Engineer: How does a nanobody grip a mostly helical surface where charged and polar side chains surround a few hydrophobic ones? That is the problem posed by this bacterial ArsR family transcriptional regulator.

The target sequence is MNDFSQQFHAISDEKRQQILAHLEEKPRCVNEIVDLFQLSQSAVSKHLSVLKNAGLVEGNRSGQNVIYSLNHETLRCCCREFFQKFQCCNKLFSGKRSETL

The starting binder is QVQLQESGGGLVMTGGSLRLSCAVSGRTLSLVAVAWFRQAPGKEREFVSGMLWPGGNTYSADSVKDRFTISRDKTKNTVYLQMNSLKPEDTAVYYCAAATDVDIKRRTEPEAYKYWGQGTQVTVSS

Co-folded model of the target and the binder:
Amino acid sequence: MNDFSQQFHAISDEKRQQILAHLEEKPRCVNEIVDLFQLSQSAVSKHLSVLKNAGLVEGNRSGQNVIYSLNHETLRCCCREFFQKFQCCNKLFSGKRSETL
Amino acid sequence: QVQLQESGGGLVMTGGSLRLSCAVSGRTLSLVAVAWFRQAPGKEREFVSGMLWPGGNTYSADSVKDRFTISRDKTKNTVYLQMNSLKPEDTAVYYCAAATDVDIKRRTEPEAYKYWGQGTQVTVSS
Repeated sequence: MNDFSQQFHAISDEKRQQILAHLEEKPRCVNEIVDLFQLSQSAVSKHLSVLKNAGLVEGNRSGQNVIYSLNHETLRCCCREFFQKFQCCNKLFSGKRSETL
Repeated sequence: QVQLQESGGGLVMTGGSLRLSCAVSGRTLSLVAVAWFRQAPGKEREFVSGMLWPGGNTYSADSVKDRFTISRDKTKNTVYLQMNSLKPEDTAVYYCAAATDVDIKRRTEPEAYKYWGQGTQVTVSS
């Protein structure tokens, strides 16, 4: 059984869930996230660190800013591999692949 | 995709109050803002009051900021506009709008909002 505990811990927080969704829409720098969420820069940086350590986001330097983006592959793989192990959930992925049906 | 449905419009006397509701559904995790706009006959759509969705901070046009309050119920994904001390000048169709990928500097511009409800009529009589 794969260990997804780091990824699930990272996404258990409502703010981090929203940050991931906003990064799916477009890459953003820390200041944009600060303004959207009305959090301190240190609080946003801590959230981004948790997400980055779980492999769910990547930071790339662009000039004086770091631009964060969603790691789509990590998120997709974590969700598919964990939830498809449960009979109640695996039918939700049948449009792509079903391994237990 | 985001769907919006307004309700709560109607006829009210000058000085009265109304509360508008906007039910928000669909892909709401990435909402940047939900805002109320209004359009009187023959006029352009104008900003009324809005909310930055992730942090919940609100912003209102100067003409209404002392009389109108935007709020939300996160458990129902519903946005409210409490309108007090209504004037005949407040008569308009009120629209709920949402944006998912806009700069917050443009949050008062109708053109920045991709998703719109059908509108609800508010009529303030003397």

Analyst: Every structure and binding outcome here is a computational prediction, not a measurement. Numbering runs sequentially along each chain, with no antibody scheme.

Engineer: Evaluate these binder changes together: S to L at position 30, L to V at 31 and P to A at 54. In CDR1, S30 touches target A21 and hydrogen-bonds to E25, while L31 makes a backbone hydrogen bond with H22. In CDR2, P54 contacts target K15, H22, L36 and F37.

Analyst: A better binder is predicted, and it becomes the parent sequence. The pose shifts: L30 lies against target A21, H22 and E25, V31 forms a backbone bond with Q18, and A54 makes little contact. Binder R27 gains a salt bridge to E25, although G55 and N57 lose hydrogen bonds. No change can be credited alone.

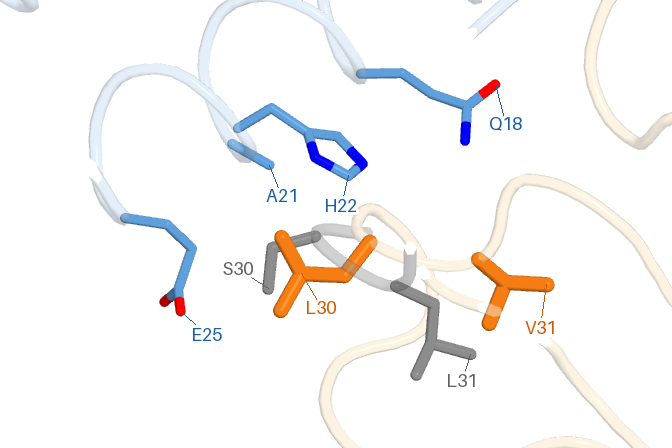
Changes at 30 and 31 beside target Q18, A21, H22 and E25, with old side chains gray, new ones orange and target residues blue. Here and below, any dashes link polar atoms that lie close in one sampled model; a bond that most other predictions lack is treated as absent in the text.

Engineer: How do L to Y at position 29 and L to F at 52 alter recognition? L29 has a backbone bond with target Q18, and L52 rests against Q38.

Analyst: Predicted recognition worsens greatly, with no reliable pose. Either ring might be too bulky.

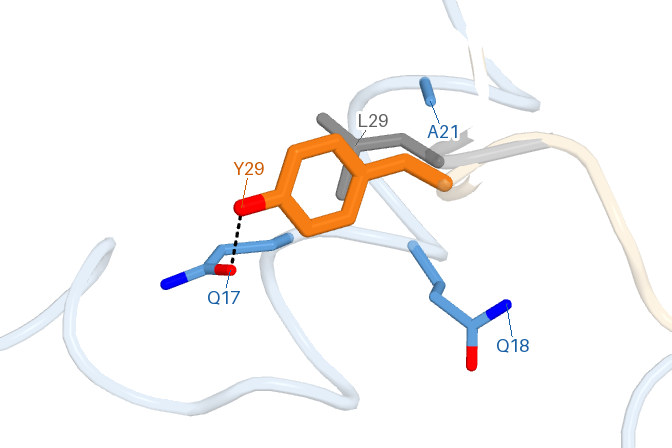
L to Y at 29, near target Q17, Q18 and A21.

Engineer: Are V to M at position 102 and I to W at 104, in CDR3, expected to increase affinity? V102 grazes target D35 and L36, and I104 contacts Q38.

Analyst: Yes, an increase is expected, and both are kept. M102 has no consistent contact, while W104 lies against Q38. Its broad ring may cover that amide better, but the changes aren't separated.

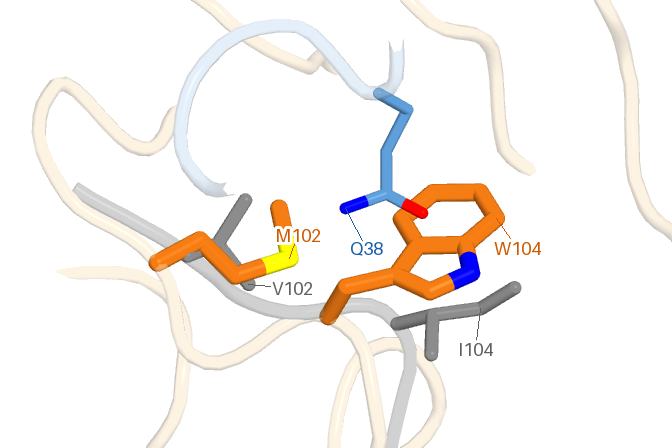
Changes at 102 and 104, with target Q38.

Engineer: Would I regret ordering L to H at position 30? The leucine meets target A21, H22 and E25.

Analyst: Probably; predicted binding gets worse. H30 hydrogen-bonds to the backbone of A21 but leaves E25, and binder R27 loses its salt bridges to E24 and E25. The new bond apparently cannot compensate.

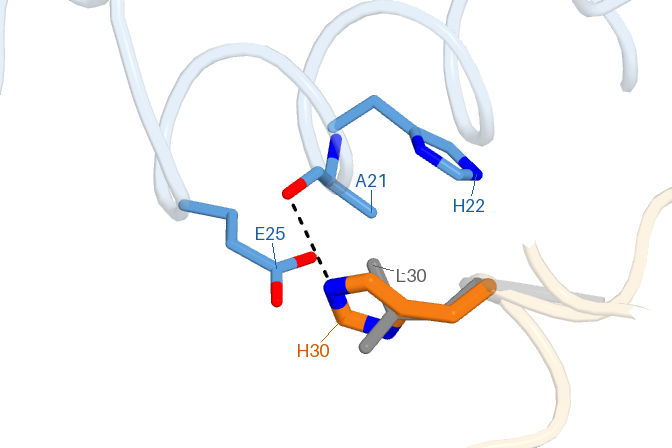
L to H at 30, near target A21, H22 and E25.

Engineer: What happens with V to E at position 31, whose backbone bonds to target Q18?

Analyst: Predicted binding falls sharply, and no dependable pose emerges. A carboxylate may be costly to bury here.

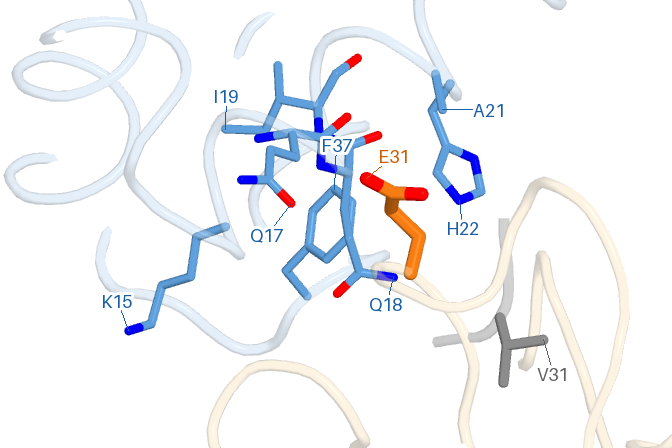
V to E at 31, overlaid on the parent's pose near target Q18, I19, H22 and F37.

Engineer: What is the net effect of reverting L to S at position 30 and V to L at 31? The current pair contacts target Q18, A21, H22 and E25.

Analyst: A large predicted loss, with no trustworthy pose. The parent seems to depend on at least one of L30 and V31.

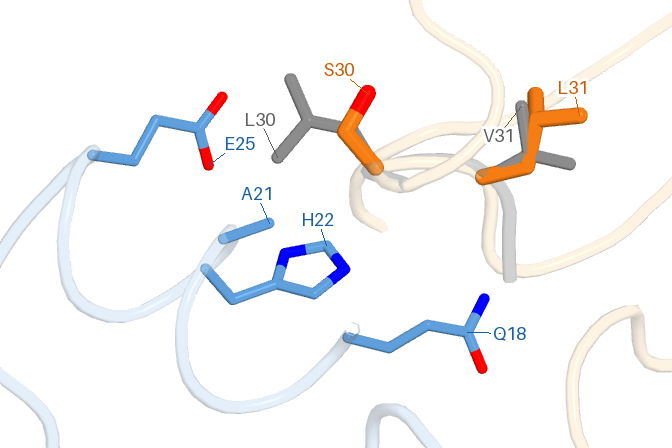
Reversions at 30 and 31, near target Q18, A21, H22 and E25.

Engineer: Evaluate L to N at position 52 with D to K at 101. L52 touches target Q38, and D101 touches L36.

Analyst: Roughly equivalent in the predictions, so the parent stays. N52 hydrogen-bonds to the backbone of target F37, and K101 only brushes L36. Both changes may be neutral, or they may cancel.

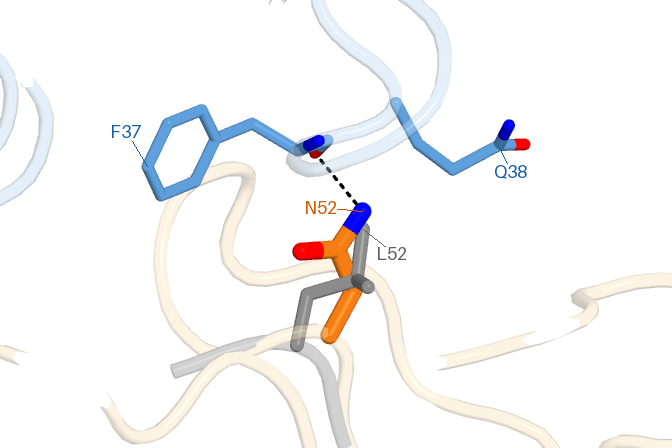
L to N at 52, near target F37 and Q38.

Engineer: How does recognition respond to L to I at position 30, A to V at 54 and G to R at 55? L30 spans target A21, H22 and E25, A54 skims E14, K15 and Q18, and G55 skims K15.

Analyst: It is predicted to worsen. V54 meets target K15, Q18 and F37, and R55 reaches Q38, but I30 packs against A21 alone. That reduced coverage could be responsible, as could either other change.

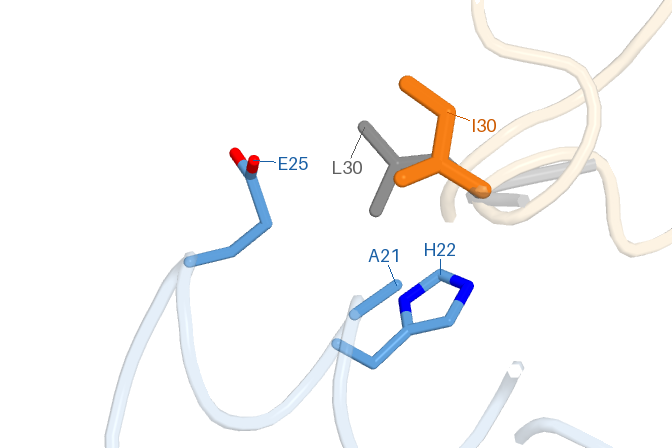
L to I at 30, near target A21, H22 and E25.

Engineer: Should L to P at position 29 with V to W at 32 raise affinity? L29 contacts target Q18 and A21, and V32 contacts F37.

Analyst: No; a large decrease is expected, with no credible pose. Proline may distort the loop, and tryptophan may crowd it.

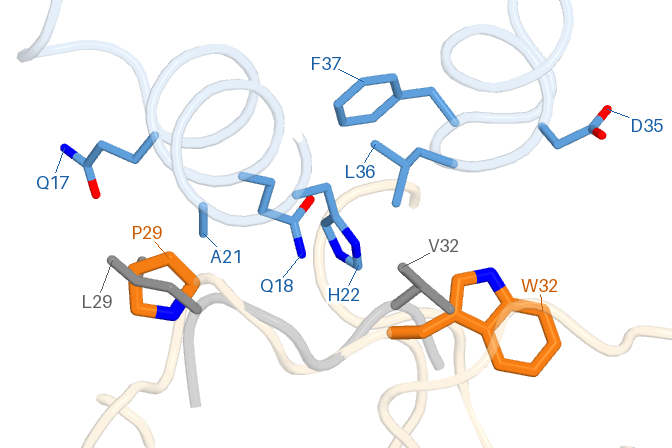
Changes at 29 and 32, near target Q18, A21, L36 and F37.

Engineer: Would I regret A to F at position 54 with T to V at 100? A54 grazes target E14, K15 and Q18, and T100 grazes H22 and L36.

Analyst: Probably; modelled binding is weaker. F54 presses against K15, Q18 and F37, and V100 gains a backbone bond with H22. These added contacts don't explain the loss.

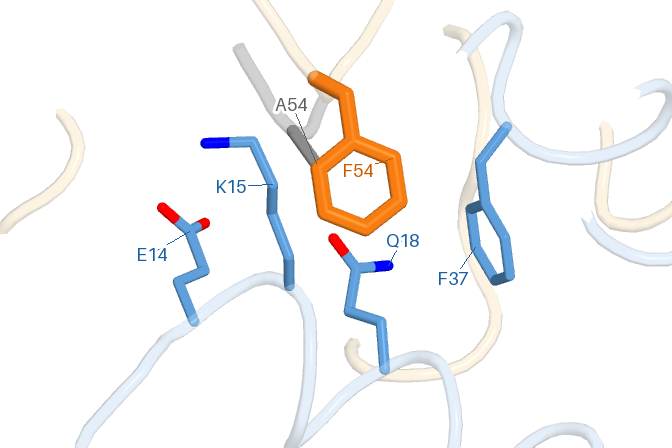
A to F at 54, near target E14, K15, Q18 and F37.

Engineer: Suppose I introduce only L to P at position 29, replacing the residue that meets target Q18 and A21.

Analyst: Predicted binding decreases. P29 only skims the helix, losing the A21 packing and the backbone bond with Q18. Proline has no backbone NH and restricts loop shape, either of which could explain this.

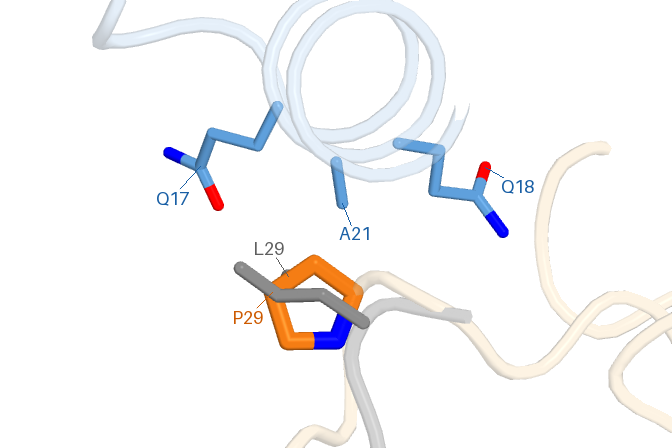
L to P at 29, near target Q17, Q18 and A21.

Engineer: What is the net effect of G to T at position 55, which hardly touches target K15?

Analyst: A predicted gain, giving a new parent. T55 lightly touches target F37, Q38 and L39, and binder A54 now packs against F37. Threonine may steady CDR2 in a better position.

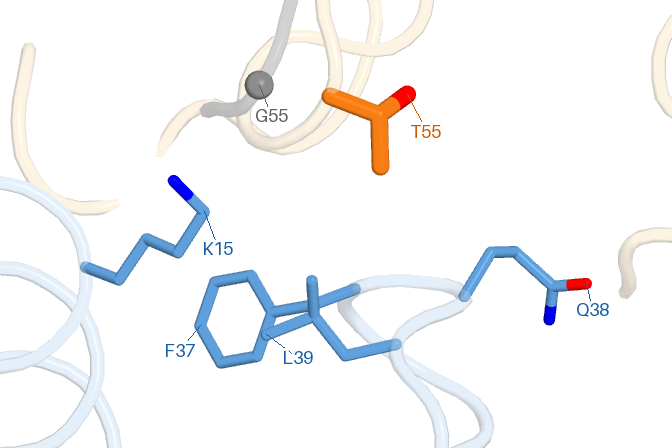
G to T at 55, near target K15, F37, Q38 and L39.

Engineer: Evaluate L to H at position 30 in this parent, where leucine still covers target A21, H22 and E25.

Analyst: A worse binder is predicted. H30 again bonds to the A21 backbone and leaves E25. Binder R27 loses E24 and L29 loses A21, suggesting that leucine helps seat its neighbours.

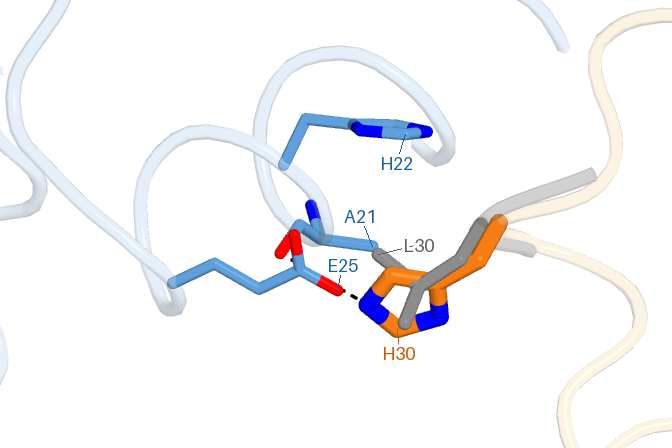
L to H at 30, beside target A21, H22 and E25.

Engineer: How does V to Y at position 31 alter recognition? The valine has its backbone bond with target Q18.

Analyst: Predicted recognition is far worse. That bond survives, so the contacts don't explain it. Perhaps the loop needs a compact side chain here.

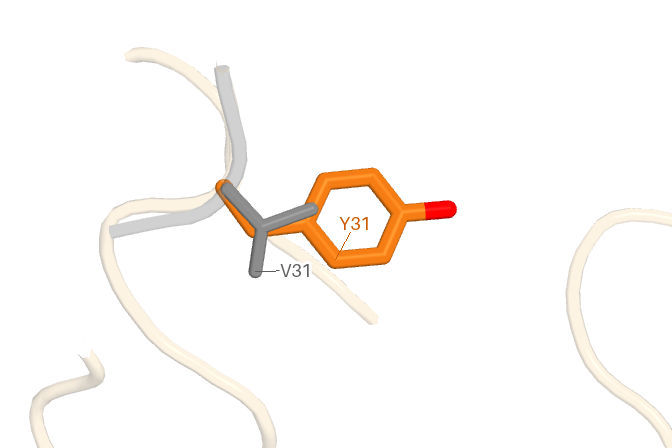
V to Y at 31, with no target residue close enough to draw.

Engineer: Is L to V at position 52, against target Q38, expected to increase affinity?

Analyst: Yes, an increase is expected, and it joins the parent. V52 keeps that contact, and binder W104 gains a hydrogen bond to the backbone of target L36. The shorter side chain may let CDR3 settle closer.

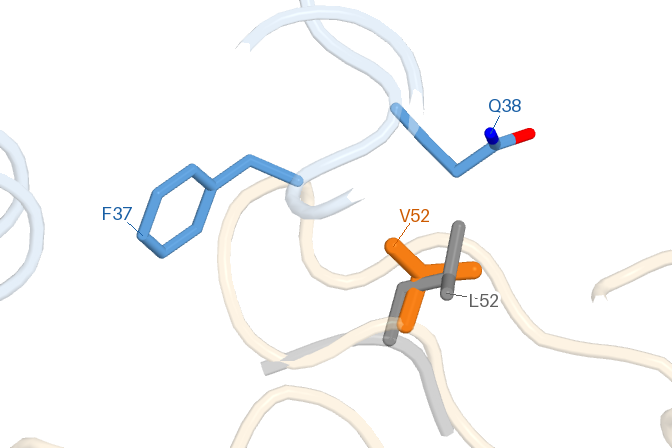
L to V at 52, near target F37 and Q38.

Engineer: Would I regret T to F at position 100, which brushes target H22 and L36?

Analyst: Not really; predicted binding is about the same, and the parent stays. F100 touches them just as lightly, so the ring seems to add little.

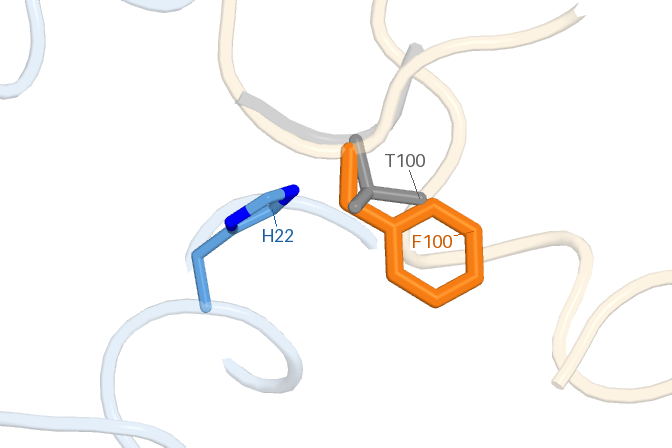
T to F at 100, near target H22.

Engineer: What happens with L to F at position 29, L to Y at 30 and T to N at 100? The leucines line the target helix from Q17 to E25, and T100 skims H22 and L36.

Analyst: Predicted binding drops steeply. Y30 hydrogen-bonds to target E24 and the A21 backbone, but it and binder R27 lose E25. F29 loses A21, and N100 remains peripheral. The rings may fit poorly, though no change is isolated.

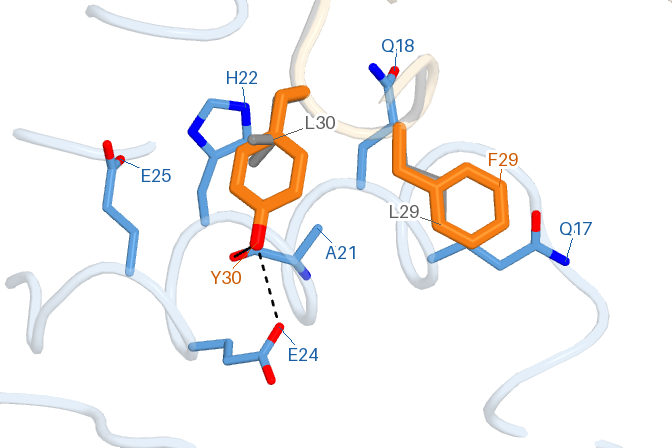
Changes at 29 and 30, near target Q17, Q18, A21, H22, E24 and E25.

Engineer: What is the net effect of V to G at position 31 and A to K at 54? V31 bonds to target Q18, and A54 sits against F37 and L39.

Analyst: A large predicted loss, without a reliable pose. Glycine may loosen CDR1, or lysine may be unwelcome near target K15.

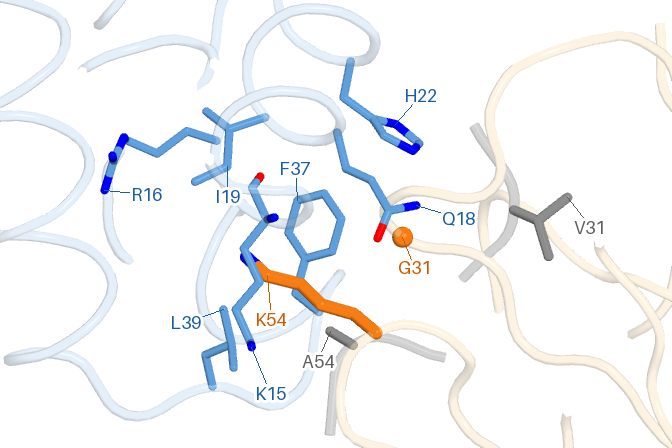
Changes at 31 and 54, overlaid on the parent's pose near target K15, Q18, F37 and L39.

Engineer: Which design is best overall?

Analyst: The parent carrying V52, predicted to bind far better than the start, with a confidently modelled interface. It retains L30, V31, A54, T55, M102 and W104.

Its sequence is QVQLQESGGGLVMTGGSLRLSCAVSGRTLLVVAVAWFRQAPGKEREFVSGMVWATGNTYSADSVKDRFTISRDKTKNTVYLQMNSLKPEDTAVYYCAAATDMDWKRRTEPEAYKYWGQGTQVTVSS

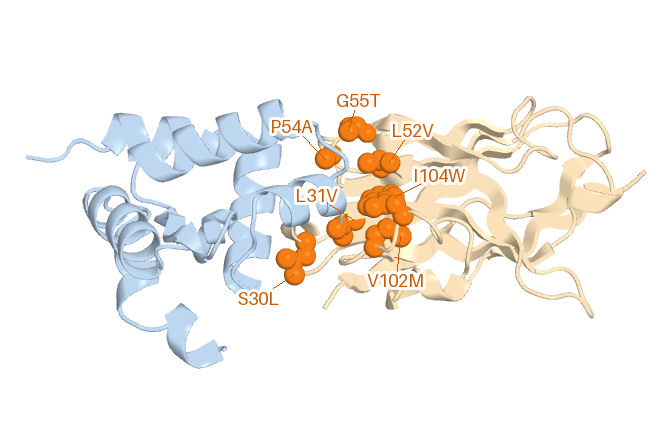
The final complex, with the target pale blue, the binder pale orange and changed side chains as orange spheres.

Engineer: So what does this target want from a binder?

Analyst: The predictions favor an aliphatic CDR1 against the helix. Binder L29 and L30 cover target Q17, A21, H22 and E25, backbone bonds engage Q18 and H22, and valine suits position 31. Binder V32 meets target L36 and F37. Positive charges flank this core, with binder R27 pairing with target E24 and E25, and framework R72 with E14.

Around target D35 to L39, they favor compact V52, A54 and T55 in the binder, alongside W104, which lies against Q38 and bonds to the D35 and L36 backbone.

They disfavor proline at binder position 29, histidine at 30, and glutamate or tyrosine at 31. Rings at 29 and larger residues at 54 are also suspect, though seen only alongside other changes. An extra hydrogen bond appears a poor trade when it disturbs the CDR1 packing and salt bridges.